The starting design is a 116-residue nanobody modelled against a YhbY family RNA-binding protein from Verrucomicrobiae.

Target sequence: MNGAALGGTELRRLKSLGQHLRPVVFVGKEGLTDAVVATAVQALADHELIKVKLEAWKDRKKELAAQLSERTGSQVVQRVGHVVVLYRGNPDPAKRKLSRTQGGEGRADGAGELSGDRSG

Starting nanobody: EVQLVESGGGQVETGGSLRLSCQASGSVSRISYMAWFRQRPGKEREFVATIERYVDYVTYGSSVKGRFTISRDNAKSTVYLQMNSLKPEDTAVYYCYAYYSNKESWGQGTQVTVSS

Predicted structure:
Amino acid sequence: MNGAALGGTELRRLKSLGQHLRPVVFVGKEGLTDAVVATAVQALADHELIKVKLEAWKDRKKELAAQLSERTGSQVVQRVGHVVVLYRGNPDPAKRKLSRTQGGEGRADGAGELSGDRSG
Amino acid sequence: EVQLVESGGGQVETGGSLRLSCQASGSVSRISYMAWFRQRPGKEREFVATIERYVDYVTYGSSVKGRFTISRDNAKSTVYLQMNSLKPEDTAVYYCYAYYSNKESWGQGTQVTVSS
């Protein structure tokens, strides 16, 4: 259920998956506008795990990550450098891609996952 | 905290329609999305539909897509489920759900019975 805090093993798995994501949401000097929040919510609904790049507000990253979490209904998986990784499980348990339980199989289809070449 | 009260359930014949309502109260400004779930006899609770609070984004379970429509009235803190082309397999207790601040609230449920 989306109302439960992430367990340690689940969190570690999400951090690992998040390392390979490309940012799909960008927060500029105007901050968390309604448009940015809407984009993040849609990306979470599609992918459950997304990376947000903070292109401004570098001195306020912790606060901005908390506001992102609150306004998108997501949990902060990781804050590294200028990125925040967010997780929000699909409300439909059958569509949850990152679940460890039976039902929704745990495929790593987070936002920004491109089939293109990786530099490494 | 958020409290949810469902209404609009009842009995209807196959092919008929019903409209469910769910009014939220309490810390309603903190709600991220609301949803409907249902529990059919002898089955686990299953997802029906969601609606986001702050953006126009909805999703549906595959068994109800095209027949059910979720909508909201933010001024009344209310979410609706319009159920058309009802089938006997739609018979269930329908629960309102709200997700907020990594917490969830459930309504007590409203019975929908679709007769053949």

The nanobody's CDR2 loop lies along the target helix carrying Ala38, Val41, Gln42 and Ala45, while binder Glu52 forms a salt bridge with target Arg88. CDR1 and framework residues cover the target loop around Pro91, and CDR3 meets the target's N-terminus. All structures and binding effects described here are computed, not measured. Each variant is compared with the parent sequence, meaning the best design up to that point.

## Ser32→Asp

Ser32→Asp in CDR1 gives a far poorer predicted binder. The serine only grazes target Glu70, Thr72 and Gly73, yet with aspartate the nanobody cannot be placed reliably. A larger, charged group may fit badly so close to Glu70.

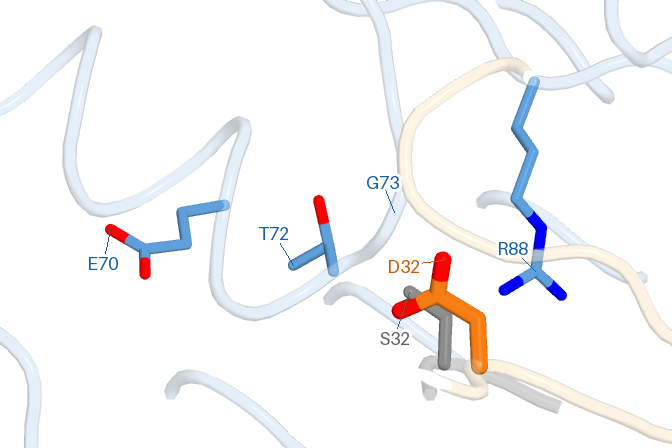
Ser32→Asp near target Glu70, Thr72 and Gly73, with the old side chain gray, the new one orange and target residues blue. In every panel, a dashed line is a polar contact in that particular model; a bond that most other predictions lack is treated as absent in the text.

## Tyr99→Asn

With Tyr99→Asn in CDR3, the variant comes out ahead in the prediction and becomes the parent sequence. Tyrosine rests against target Asn2, Gly3 and Gly73, whereas asparagine just brushes them. The smaller side chain may give the target's N-terminus room to settle beside CDR3.

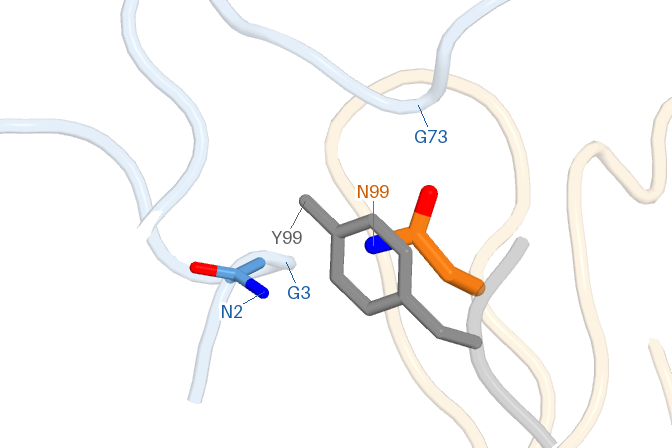
Tyr99→Asn beside target Asn2, Gly3 and Gly73.

## Tyr33→Arg

The CDR1 mutation Tyr33→Arg falls behind in the prediction. Arginine touches target Arg88 and Pro91, but gives up tyrosine's hydrogen bond to target Asn2, and its positive charge probably repels Arg88. CDR3 also loses contacts with target Met1 and Gly3.

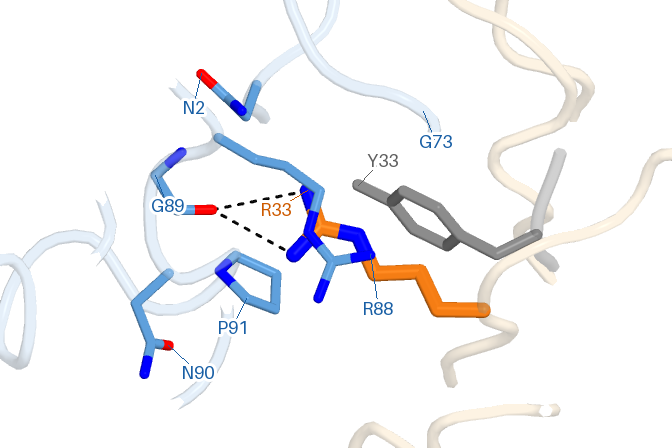
Tyr33→Arg among target Asn2, Arg88 and Pro91.

## Glu52→Leu

In CDR2, Glu52→Leu makes a much poorer predicted binder. Glutamate lies against target Val41 and pairs with target Arg88, while the leucine variant has no dependable pose. Leucine cannot form the salt bridge and apparently offers too little in exchange.

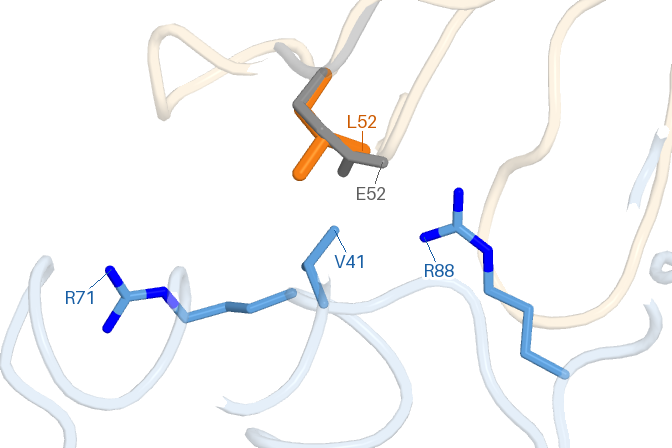
Glu52→Leu overlaid on the parent's pose, with target Val41, Arg71 and Arg88.

## Tyr33→Ser

Tyr33→Ser yields a poorer predicted binder. Serine keeps a hydroxyl but seems too short to use it here: both the hydrogen bond to target Asn2 and the packing against target Arg88 disappear. A new hydrogen bond from binder Asn99 to the backbone of target Gly73 does not make up the difference.

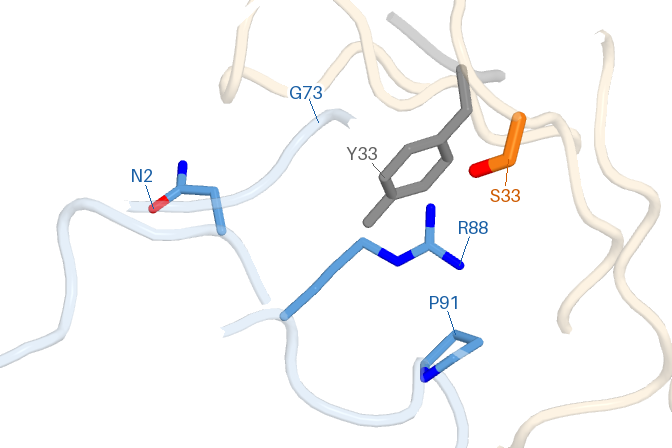
Tyr33→Ser with target Asn2, Gly73, Arg88 and Pro91.

## Tyr97→Arg

Tyr97→Arg, at the base of CDR3, leaves the prediction about level and is not kept. Contact with target Met1 gives way to a hydrogen bond with the backbone of target Pro91, and the nanobody shifts. Binder Phe37 reaches target Pro93, but other CDR3 contacts with the N-terminus vanish and the arginine sits near the like charge of target Arg96. The gains and costs plausibly cancel.

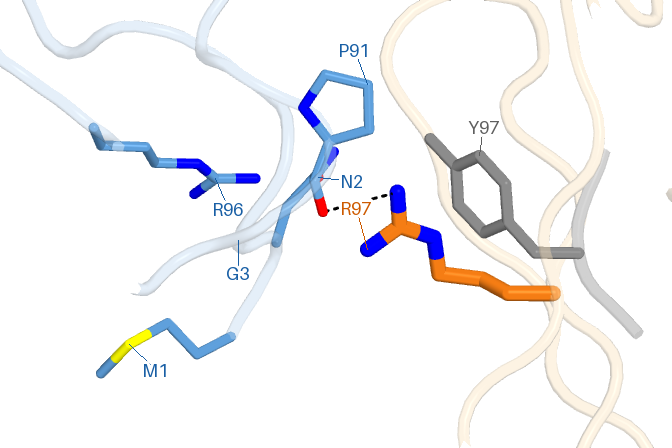
Tyr97→Arg with target Met1, Pro91 and Arg96.

## Ser32→Arg

The Ser32→Arg variant comes out far behind in the prediction. Serine's light contact with the target stretch from Glu70 to Gly73 is replaced by an uncertain pose. Since both charges fare badly here, limited room is a likelier explanation than the sign of the charge.

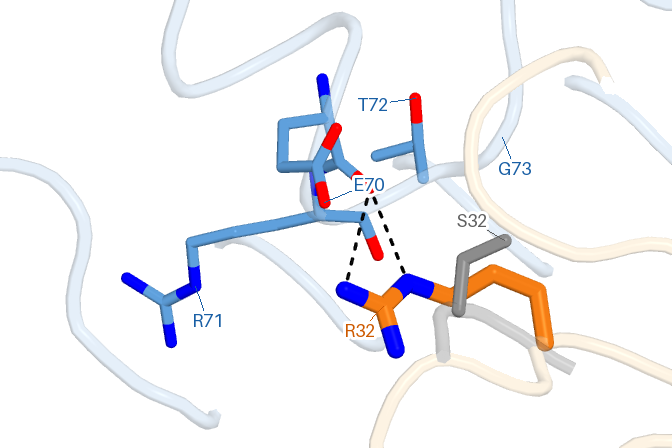
Ser32→Arg beside target Glu70, Arg71, Thr72 and Gly73.

## Glu52→Phe

Glu52→Phe produces a better predicted binder and is carried forward. The salt bridge goes, but the ring lies against both Val41 and Arg88 of the target. A flat aromatic face can pair well with arginine's guanidinium group, which may be what leucine lacks. Elsewhere, binder Phe37 and Asn102 pick up target Pro93 and Ala5, while binder Tyr33 and Glu104 release target Arg88 and Met1.

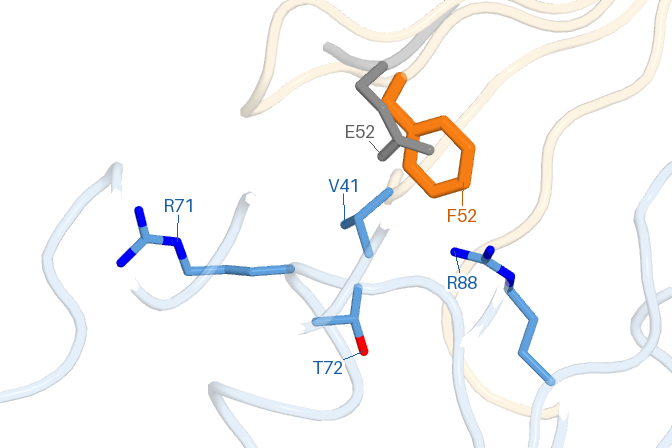
Glu52→Phe with target Val41, Arg71, Thr72 and Arg88.

## Arg30→Lys

Predicted binding is essentially unchanged by Arg30→Lys in CDR1, so the parent sequence stays. Both side chains are positive and only skim target Glu70. Binder Glu104 gains a hydrogen bond to the backbone of target Gly3, without evident benefit.

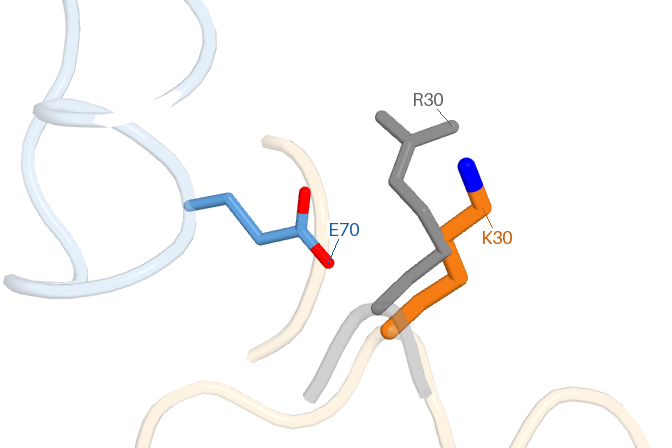
Arg30→Lys near target Glu70.

## Tyr100→Arg

Tyr100→Arg in CDR3 comes out behind in the prediction. Neither residue contacts the target consistently, although binder Phe37 loses its hold on target Pro93. The local contacts do not explain this result, and an effect on loop shape is only a possibility.

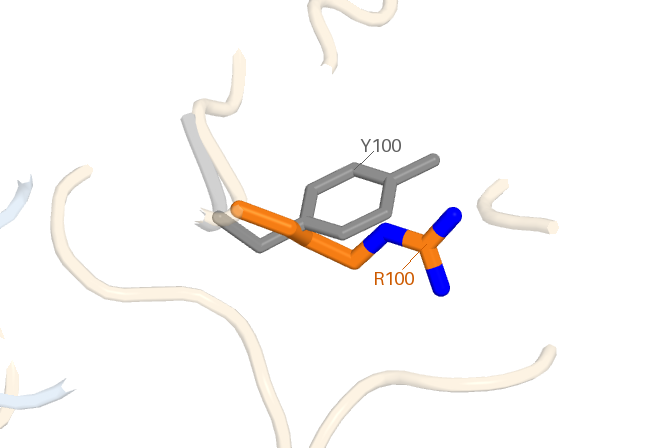
Tyr100→Arg, with no target residue near enough to show.

## Tyr54→Leu

A far poorer predicted binder results from Tyr54→Leu in CDR2. Tyrosine leans on target Arg71, which leucine scarcely reaches, and the binder's contacts with target Pro93 and Ala5 also go. As at position 52, a ring seems to suit a target arginine better than a branched aliphatic group does.

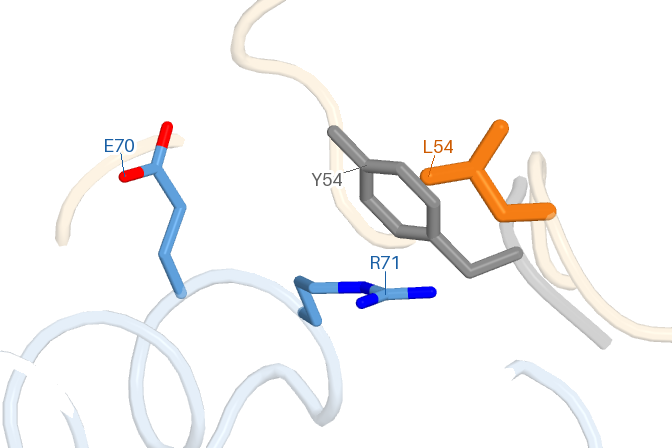
Tyr54→Leu next to target Glu70 and Arg71.

## Ser101→Pro

Ser101→Pro in CDR3 roughly ties with the parent sequence in the prediction and is not adopted. Proline meets target Glu70, where serine has no lasting contact, but binder Asn102 slips off target Gln75. One contact appears to be traded for another.

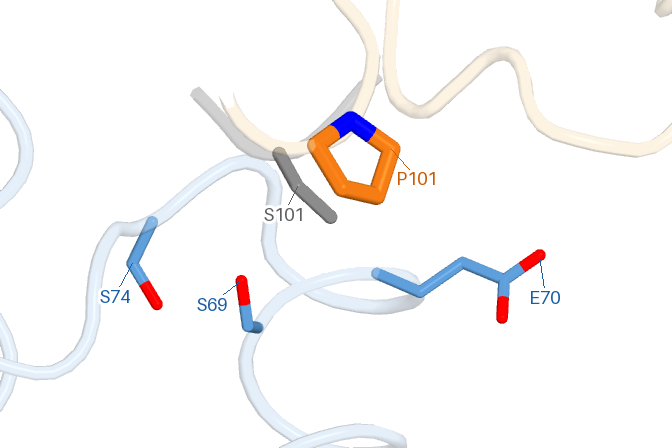
Ser101→Pro with target Ser69, Glu70 and Ser74.

## Tyr57→Asp

Tyr57→Asp puts the variant far behind in the prediction. This CDR2 tyrosine covers Val41 and Ala45 on the target helix, and with aspartate no trustworthy pose emerges. A short, charged side chain is probably a poor partner for that nonpolar patch.

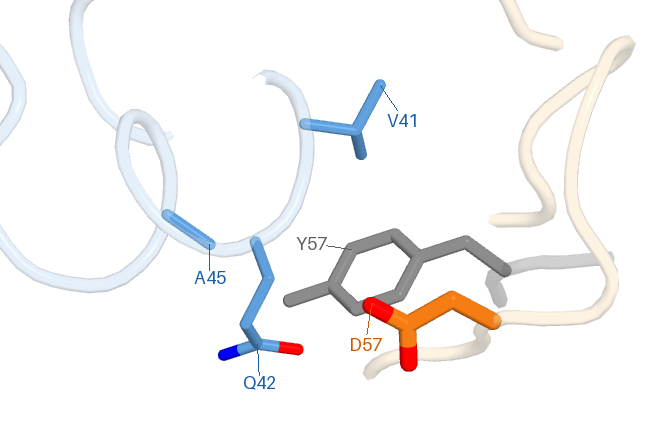
Tyr57→Asp by target Val41, Gln42 and Ala45.

## Asn102→His

With Asn102→His in CDR3, the prediction hardly moves, and asparagine stays. Both residues sit against target Ala5 and Gln75. The variant adds a backbone-to-backbone hydrogen bond with target Ala4, a reminder that an extra contact need not improve a design.

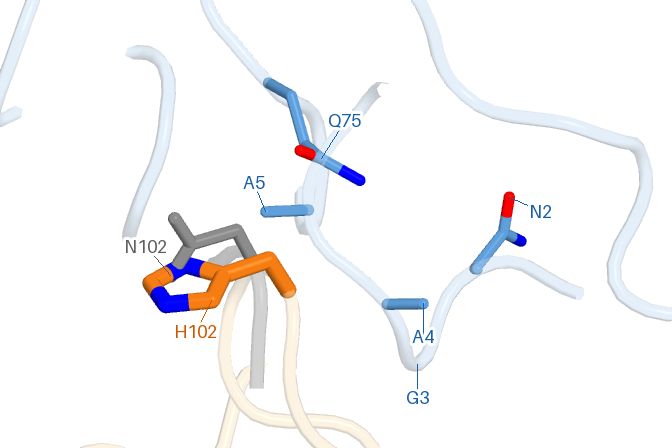
Asn102→His among target Ala4, Ala5 and Gln75.

## Tyr33→Trp

The Tyr33→Trp variant is a much poorer predicted binder. Tryptophan still touches target Pro91 but loses the hydrogen bond to target Asn2, and contacts elsewhere with target Pro93 and Ala5 drop away. All three replacements at this position lose that bond, suggesting that tyrosine's shape and hydroxyl matter together.

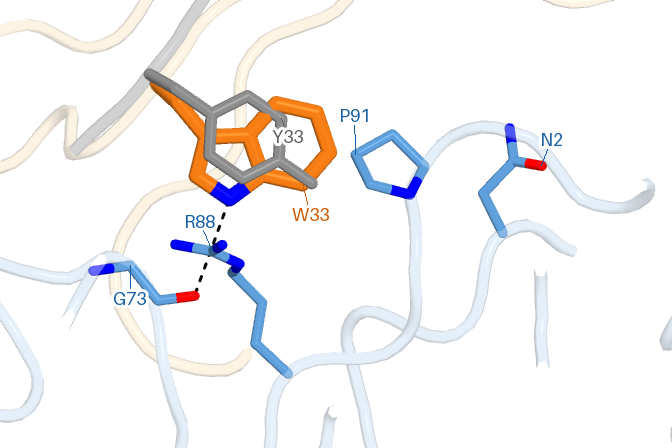
Tyr33→Trp with target Asn2, Gly73, Arg88 and Pro91.

## Val28→Gly

Val28→Gly in CDR1 comes out ahead in the prediction and joins the parent sequence. Neither residue has a stable contact with the target, but binder Tyr54 gains a hydrogen bond to target Glu70. The effect is presumably indirect, with glycine's flexibility perhaps letting neighbouring loops adjust.

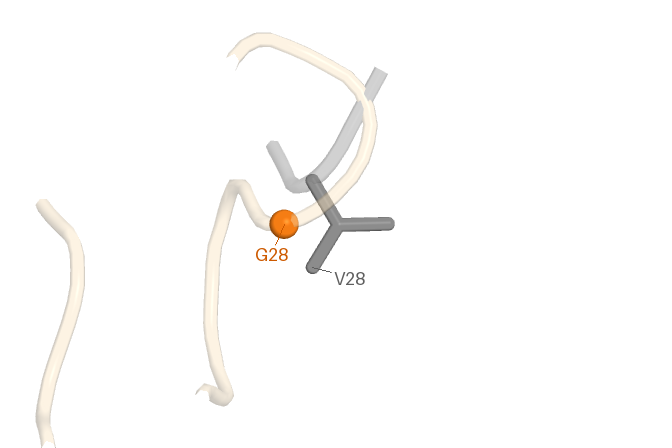
Val28→Gly, with no target residue close enough to appear.

## What this target wants

The best design overall combines Val28→Gly, Glu52→Phe and Tyr99→Asn. It is a far better predicted binder than the starting nanobody, and its interface is modelled with confidence.

Final sequence: EVQLVESGGGQVETGGSLRLSCQASGSGSRISYMAWFRQRPGKEREFVATIFRYVDYVTYGSSVKGRFTISRDNAKSTVYLQMNSLKPEDTAVYYCYANYSNKESWGQGTQVTVSS

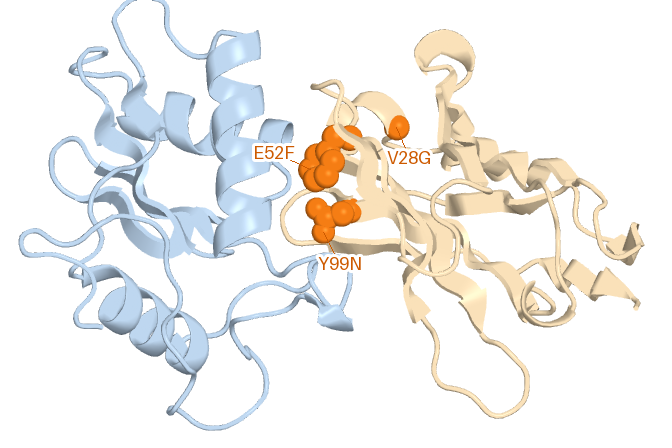
The final complex, with the target pale blue, the binder pale orange and the side chains changed from the start as orange spheres.

The predictions favor an aromatic CDR2: Phe52 against target Val41 and Arg88, Tyr54 against target Glu70 and Arg71, and Tyr57 across target Val41, Gln42 and Ala45. In CDR1 they favor a small serine at 32, which ends up hydrogen-bonded to the backbone of target Glu70, and tyrosine at 33. That tyrosine finally rests on target Gly73 and Pro91 without its bond to Asn2, so the bond alone is unlikely to explain the preference.

Around this core, the predictions prefer the smaller Gly28 and Asn99, with binder Lys103 and Glu104 holding the backbone of target Gly3. The mutations tried at binder positions 30, 97, 101 and 102 make little difference. The choices to avoid, as modelled, are leucine at 52 or 54, a charged residue at 32, aspartate at 57, arginine at 100, and arginine, serine or tryptophan at 33.